Designing a nanobody against a putative Vibrio quinol monooxygenase

The target, a putative quinol monooxygenase from Vibrio: MSEKTLTCVAVFAAREGKAQQLKEILDNLVIHTRKEPGCLSYEVFTSTENNQRFLVNELYKSKADFEYHSNTPYLKALQRELPKLAEEADIRTY

The starting nanobody (VHH): QVQLVESGGGLVQAEGSLRLSCLVSGDVDSFSNIGWYRQAPGKQREFVARIFIFDFPWYADSVRGRFTISKDNSKKTLYLQMGSLQPEDTAVYYCRLYDSKDYWGQGTQVTVSS

Predicted starting complex, target first:
Amino acid sequence: MSEKTLTCVAVFAAREGKAQQLKEILDNLVIHTRKEPGCLSYEVFTSTENNQRFLVNELYKSKADFEYHSNTPYLKALQRELPKLAEEADIRTY
Amino acid sequence: QVQLVESGGGLVQAEGSLRLSCLVSGDVDSFSNIGWYRQAPGKQREFVARIFIFDFPWYADSVRGRFTISKDNSKKTLYLQMGSLQPEDTAVYYCRLYDSKDYWGQGTQVTVSS
């Protein structure tokens, strides 16, 4: 009844020269996020046509579990660093 | 039916400040992924700032540090606090809500004189 899953897809375009640093920060976020009891999957992809572009595909048990994720210290730390590493960001939920 | 109505534009001198508001009316799925765009005469509409879900803001480099985006979920209102305004910030500012459909306001004029 209240267990409708939530998908989040985030796309980032790295700034020139920052792709490796951005990938490393996203990979570290995978480690932390997969420990969340409400996270069903969390995976980072690199575009085969543009290695400056990354997609993060996220699945949570519920909207409340995604809200928990959005308030974690490690996500807030990422949010402070993203403007230095990415020139574009697009984050959508489904 | 969803409507976005901008307000708060006007004429201001360089280095001045303005606060724009965008009132969202109608039944929206979520008050997220909402932001501001602007269009100067003869130019393409460009991104200014947006808030992603759960209040994560994102800014164009040209306004980062000078503009602050925020929202009040209870009032269904998006804000843009614009500081250190320059003549290059002169444009019509549009509110945009993107969720399952793409909604735009009619715009509010901001004119920055030198």
């Amino acid at each position: 009844m209240s267990e409708k899953t939530l998908t989040c897809v985030a796309v980032f375009a790295a700034r020139e020269g920052k792709a490796q640093q951005l990938k490393e920060i996203l990979d570290n976020l995978v480690i932390h996020t997969r420990k969340e009891p409400g996270c069903l999957s969390y995976e980072v992809f690199t575009s085969t046509e543009n290695n400056q572009r990354f997609l993060v595909n996220e699945l949570y048990k519920s909207k409340a579990d995604f809200e928990y994720h959005s308030n974690t210290p490690y996500l807030k730390a990422l949010q402070r660093e993203l403007p230095k590493l990415a020139e574009e960001a697009d984050i959508r939920t489904y | 039916q969803v409507q976005l109505v901008e307000s708060g534009g006007g004429l201001v001198q360089a280095e001045g400040s303005l606060r724009l508001s965008c009132l969202v009316s109608g039944d929206v799925d979520s008050f997220s992924n909402i932001g501001w765009y602007r269009q100067a005469p003869g130019k393409q509409r460009e991104f200014v700032a947006r808030i992603f879900i759960f209040d994560f803001p994102w800014y164009a480099d040209s306004v980062r540090g000078r503009f602050t985006i925020s929202k009040d979920n209870s009032k269904k209102t998006l804000y843009l606090q614009m500081g250190s305004l320059q003549p290059e910030d002169t444009a019509v500012y549009y509110c945009r809500l993107y969720d399952s459909k793409d909604y735009w306001g009619q715009g509010t004029q901001v004119t920055v004189s030198s």

The site combined a helical surface, including target Lys63, Phe66 and Leu82, with a loop from Ala86 to Ala89 and a strand from Asp90 to Tyr94. The starting binder met it mostly through CDR2, a loop rich in aromatic residues. Numbering is sequential along each chain and follows no antibody scheme. All structures and effects on binding described here were computed, not measured.

1. The first candidate carried Phe31→Thr in the binder's CDR1, where the phenylalanine had no consistent contact with the target. Predicted affinity rose, and this became the best design so far. Thr31 formed a hydrogen bond with target Thr93, and others appeared from binder Ser30 to target Lys63, and from binder Asn33 and Arg50 to the target backbone at Ile91 and Ala89, respectively. A small polar side chain probably let the loop settle against the target.

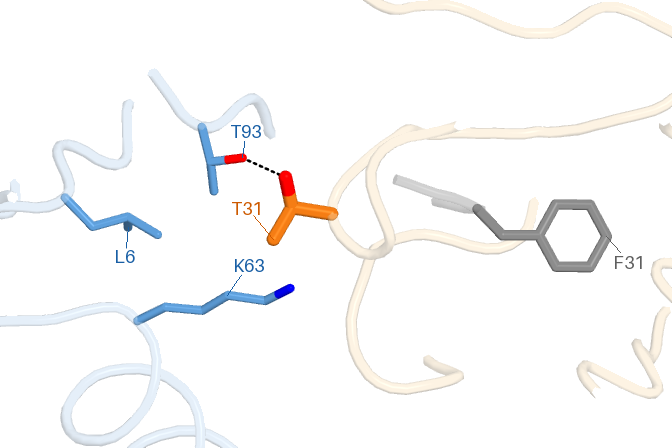
Phe31→Thr, with the old binder laid onto the new pose, the old side chain in gray, the new one in orange, and target Leu6, Lys63 and Thr93 in blue. Here and below, any dashes link polar atoms that lie close in one sampled model; the description keeps to bonds found in a majority of the models.

2. Trp58→Tyr changed a CDR2 residue that lay against target Leu82, Pro83, Ala86, Glu88 and Ala89. The calculation strongly disfavored it. No reliable binding position emerged, perhaps because the binder depended at this stage on the broad nonpolar face of the tryptophan.

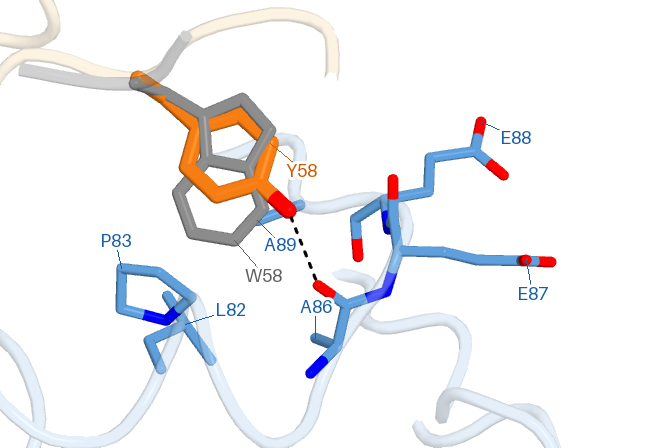
Trp58→Tyr beside target Leu82, Pro83 and Ala86 through Ala89.

3. Trp58→Phe replaced the same tryptophan, over target Leu82, Pro83 and the following loop, with a plain benzene ring. This candidate came out far behind in the prediction and could not be placed with confidence. That suggested that lost ring area, more than tyrosine's hydroxyl, explained both results. Trp58 stayed.

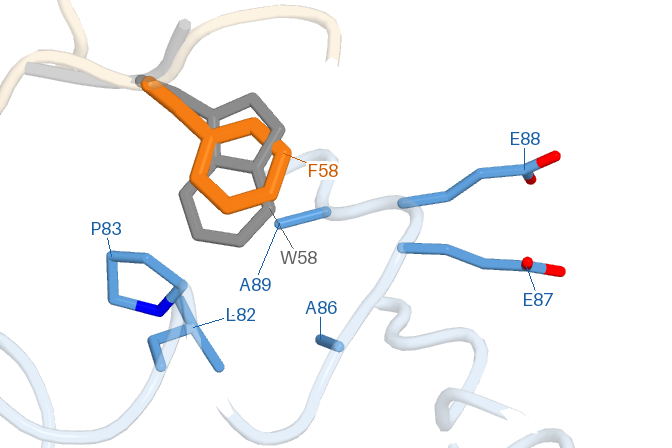
Trp58→Phe with target Leu82, Pro83 and the Ala86 to Ala89 loop.

4. Ile53→Pro and Phe54→Asn came together in CDR2. The isoleucine had touched target Phe66 and Thr93, and the phenylalanine Phe66, Glu67 and Ser70. The modelled interaction got much weaker. The binder shifted, leaving Pro53 only grazing target Phe66, while Asn54 hydrogen-bonded to target Gln79 and the backbone of Ser70. Binder Arg96 gained a salt bridge to target Asp90, but binder Phe52 and Phe56 lost some packing. The new contacts apparently could not make up for the disturbed fit, though neither mutation could be blamed alone.

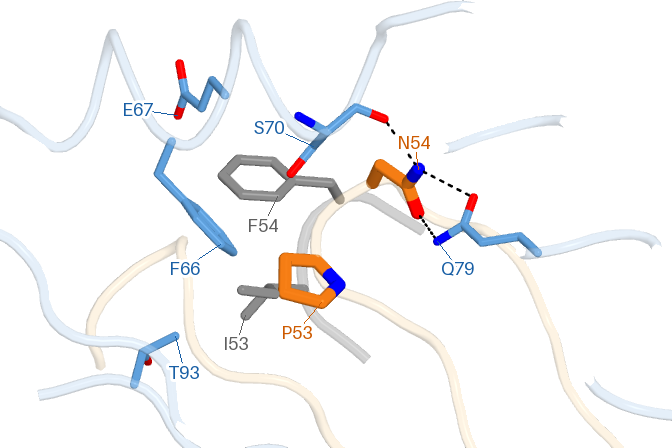
Ile53→Pro and Phe54→Asn among target Phe66, Glu67, Ser70, Gln79 and Thr93.

5. Asp99→Ser removed a charge from a CDR3 position with no lasting target contact. Predicted affinity was about the same, and the mutation was not kept. Ser99 did not engage the target either, and the rearranged polar contacts elsewhere seemed to have little net effect.

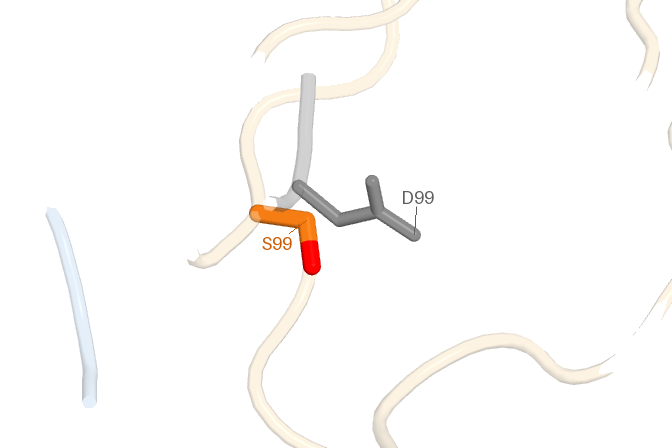
Asp99→Ser, with no target residue near enough to draw.

6. Phe54→Gly deleted the side chain that rested on target Phe66, Glu67 and Ser70. The candidate came out roughly level in the prediction, so Phe54 stayed. Glycine only brushed Ser70, which implied that the ring added little overall despite its contacts.

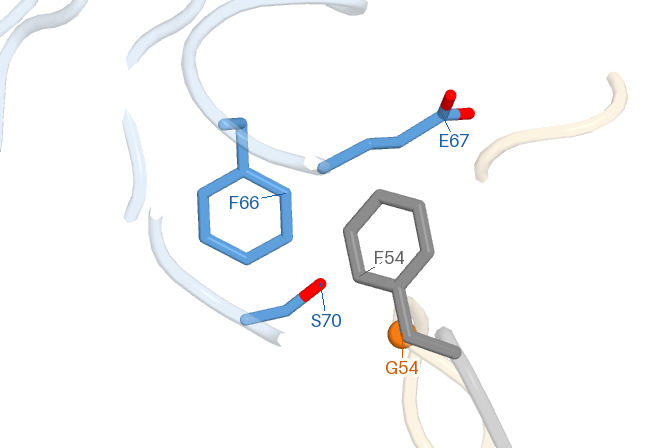
Phe54→Gly next to target Phe66, Glu67 and Ser70.

7. Phe52→Tyr was paired with Trp58→Phe. Binder Phe52 had covered target Ala89, Asp90 and Ile91, and Trp58 the neighboring patch around Leu82 and Pro83. The pair was heavily disfavored by the calculation, and the binder's position was uncertain. As with Trp58→Phe alone, the smaller ring was a likely cause, and the added hydroxyl at 52 did not offset it.

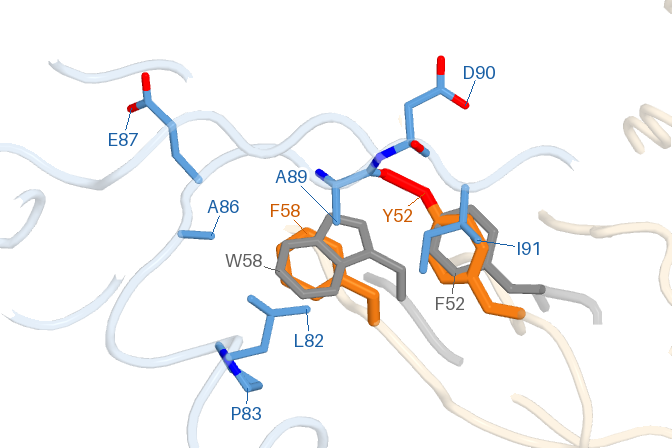
Phe52→Tyr and Trp58→Phe with target residues including Leu82, Pro83, Ala89 and Ile91.

8. Phe54→Tyr and Trp58→Arg altered the rings lying against target Phe66, Glu67 and Ser70 and against the Leu82 patch, respectively. Predicted affinity fell sharply, with no dependable model of the complex. A charged, flexible arginine may have suited the largely nonpolar patch poorly, but neither mutation was tried alone.

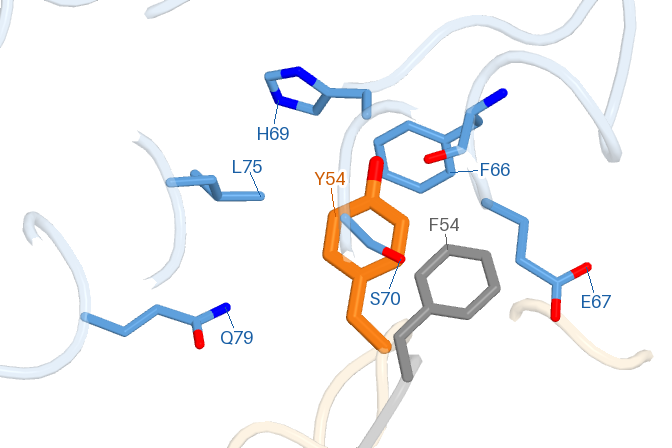
Phe54→Tyr, with the variant laid onto the earlier design's pose, near target residues including Phe66, Glu67 and Ser70.

9. Arg50→Ile replaced a CDR2 arginine that hydrogen-bonded to the backbone of target Ala89. The modelled interaction got stronger, and Ile50 joined Thr31 in the best design so far. The isoleucine made no steady contact itself, but binder Tyr98 gained a hydrogen bond to target Asp90, while binder Arg96 came near the like-charged target Arg92. These contacts did not clearly explain the gain. Possibly, holding a long, charged side chain at the interface had cost more than its hydrogen bond returned.

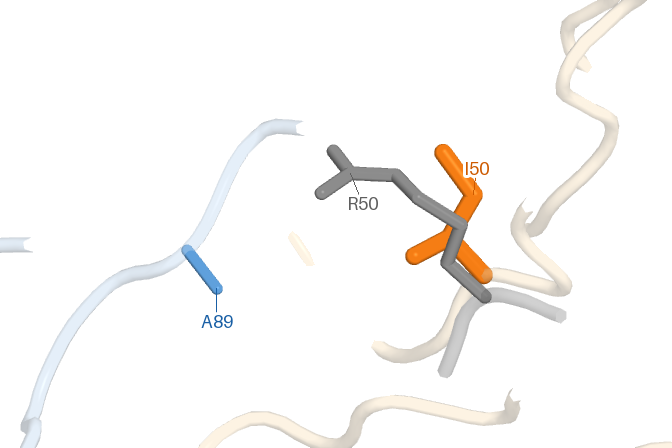
Arg50→Ile near target Ala89.

10. Phe52→Tyr and Trp58→Phe were tried again, now alongside Ile50. The old rings had covered target Ala89 to Ile91 and the Leu82 patch. The candidate came out ahead in the prediction, and both mutations were carried forward. Tyr52 lay against target Ala89 and Ile91 and hydrogen-bonded to the Ala89 backbone, while Phe58 met Leu82, Pro83, Glu87 and Glu88. Binder Tyr37, in the framework, gained a hydrogen bond to target Glu88, although Tyr98 lost its bond to Asp90. Only position 50 distinguished this from candidate 7, so removing the arginine had probably freed the Ala89 backbone for the tyrosine.

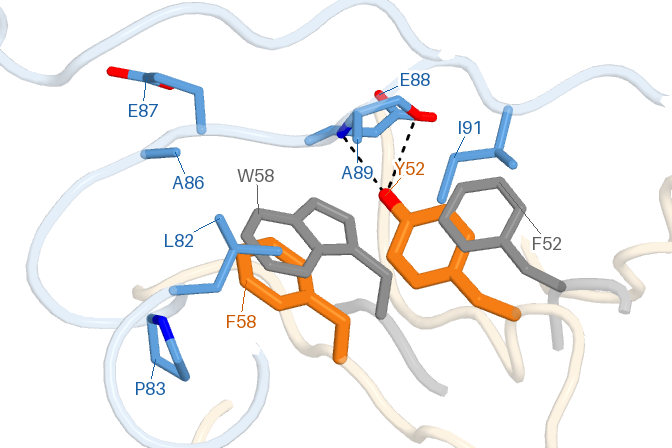
Phe52→Tyr and Trp58→Phe beside target Leu82, Pro83, Ala86 through Ala89, and Ile91.

11. Tyr52→Arg exchanged the ring that touched target Ala89 and Ile91, and bonded to the Ala89 backbone, for a positive side chain. Predicted affinity dropped steeply, and no trustworthy arrangement was found. Arginine can donate hydrogen bonds, but it presumably could not reproduce the ring's fit over these nonpolar residues.

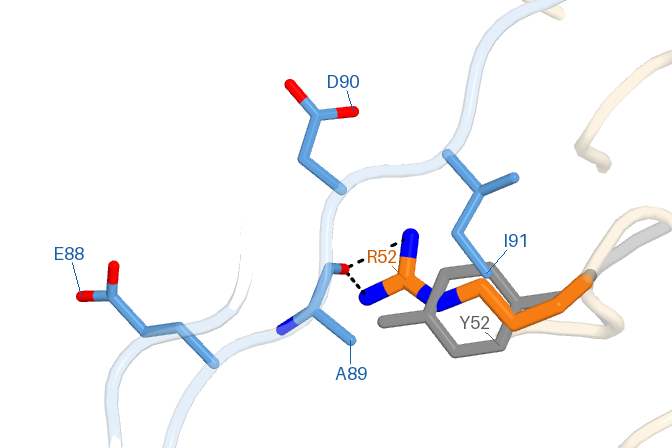
Tyr52→Arg with target Glu88, Ala89, Asp90 and Ile91.

12. Tyr52→Phe removed the hydroxyl bonded to target Ala89, while Ser100→Thr changed a CDR3 residue that touched target Tyr94 and shared a backbone hydrogen bond with Thr93. The calculation disfavored this candidate by a wide margin. Phe52 covered Ala89 to Ile91 and Thr100 still touched Tyr94, but those hydrogen bonds were gone, as was the one from binder Tyr37 to target Glu88. Their loss probably mattered, though the effects of the two mutations could not be separated.

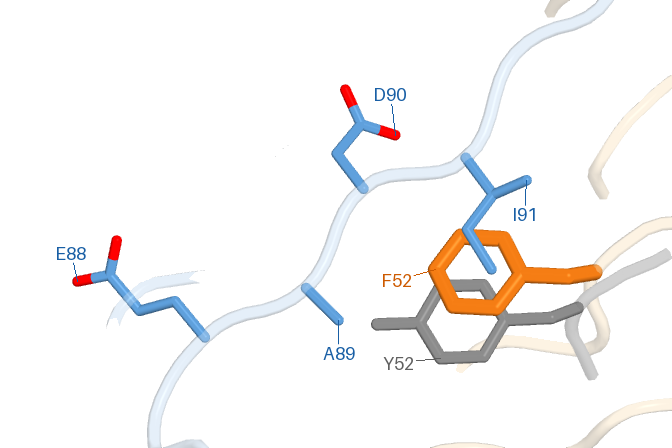
Tyr52→Phe alongside target Glu88 through Ile91.

13. Phe58→Val put a short, branched side chain in place of the ring touching target Leu82, Pro83, Glu87 and Glu88. The modelled interaction became far weaker, and the binder had no well-defined placement. Valine was probably too small to span the patch.

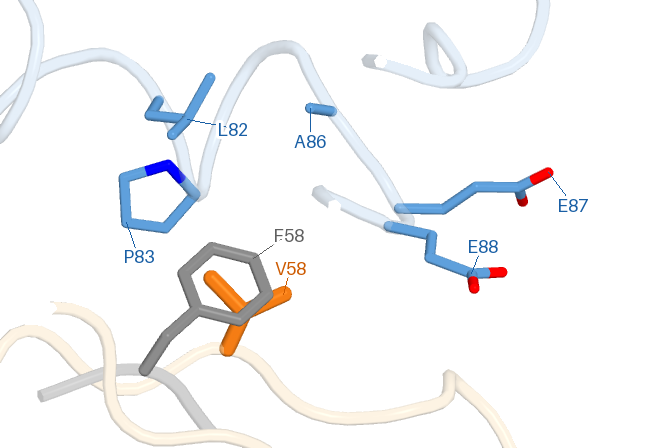
Phe58→Val near target Leu82, Pro83 and Ala86 through Glu88.

14. Ser30→Glu changed a CDR1 residue hydrogen-bonded to target Lys63, and Phe58→Trp enlarged the ring over Leu82, Pro83, Glu87 and Glu88. This candidate came out behind in the prediction. Glu30 formed a salt bridge with Lys63 and Trp58 regained its earlier contacts, but binder Asp29 lost its own bridge to Lys63, and binder Thr31 lost its hydrogen bond to target Thr93 and its contact with Phe66. The new salt bridge may simply have displaced the old one, though either mutation could have caused the decline.

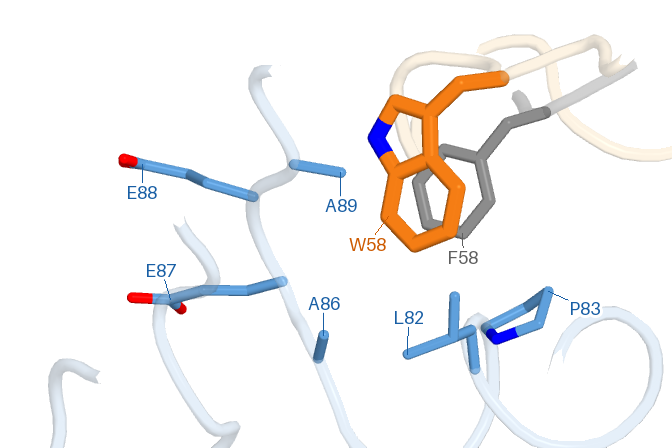
Phe58→Trp with target Leu82, Pro83 and Ala86 through Ala89.

15. Phe54→Asp and Ser100→Arg introduced charges where the binder had touched target Phe66, Glu67 and Ser70, and target Thr93 and Tyr94, respectively. Predicted affinity fell a long way, and the complex could not be modelled reliably. Repulsion between binder Asp54 and target Glu67 was one possible cause, and a bulky Arg100 disturbing the contact with the strand was another.

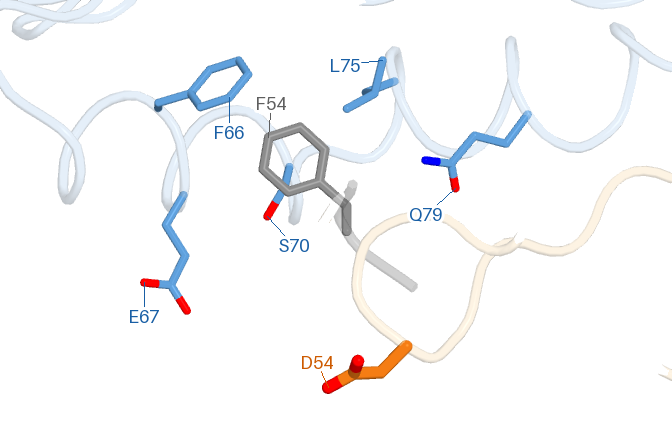
Phe54→Asp, with the variant laid onto the earlier design's pose, among target Phe66, Glu67, Ser70, Leu75 and Gln79.

16. Asp99→Gln lengthened and neutralized a CDR3 residue that only skimmed target Ile91, Arg92 and Thr93. It was strongly disfavored by the calculation. Gln99 made no persistent contact, and the hydrogen bonds from binder Thr31 to target Thr93 and binder Tyr37 to target Glu88 disappeared. Since serine had been tolerated here in an earlier design, the longer side chain may have mattered more than the lost charge, disturbing the fit indirectly.

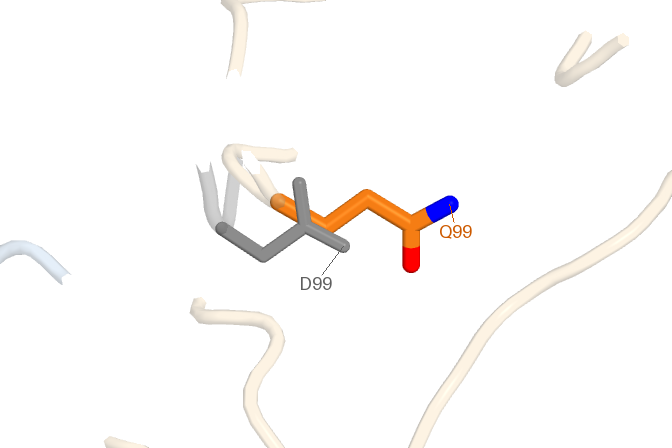
Asp99→Gln, with the old binder laid onto the new pose and no target residue close enough to show.

The best design overall was candidate 10, carrying Phe31→Thr, Arg50→Ile, Phe52→Tyr and Trp58→Phe. It came out far ahead of the start in the prediction, with a confidently modelled interface.

Its sequence: QVQLVESGGGLVQAEGSLRLSCLVSGDVDSTSNIGWYRQAPGKQREFVAIIYIFDFPFYADSVRGRFTISKDNSKKTLYLQMGSLQPEDTAVYYCRLYDSKDYWGQGTQVTVSS

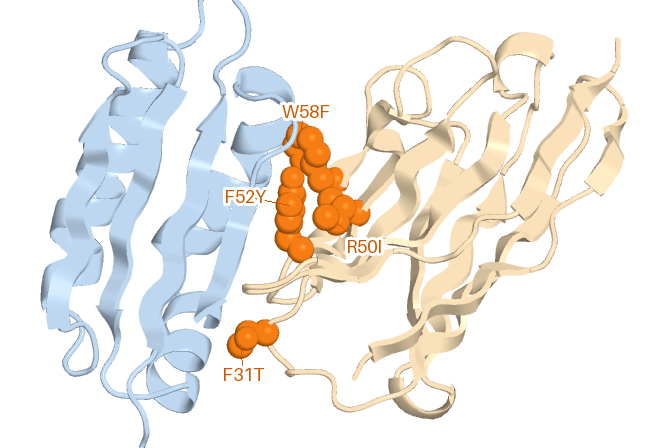
The final complex, with the target in pale blue, the binder in pale orange and the side chains that differ from the start as orange spheres.

Against this target, the predictions favored hydrogen bonds along the stretch from Glu88 to Thr93, many of them to its backbone. On the binder, that meant a small polar threonine at 31 and a tyrosine at 52, supported by Asn33, Tyr37, Tyr98 and Ser100. They also favored an aromatic ring at 58 over target Leu82 and Pro83: tryptophan while Arg50 was present, and phenylalanine in combination with Tyr52 and an uncharged Ile50. Salt bridges from binder Asp29, Asp61 and Asp102 to target Lys63, Arg15 and Arg92, respectively, added to the modelled interface, whereas the ring at 54 appeared dispensable when removed alone.

The predictions argued against arginine at binder positions 50 and 52, valine at 58 and glutamine at 99, and against combinations that shifted CDR2 or gave up hydrogen bonds to target Thr93. Positions 50, 52 and 58 were best chosen together, since the same pair of rings was strongly disfavored beside Arg50 and favored beside Ile50.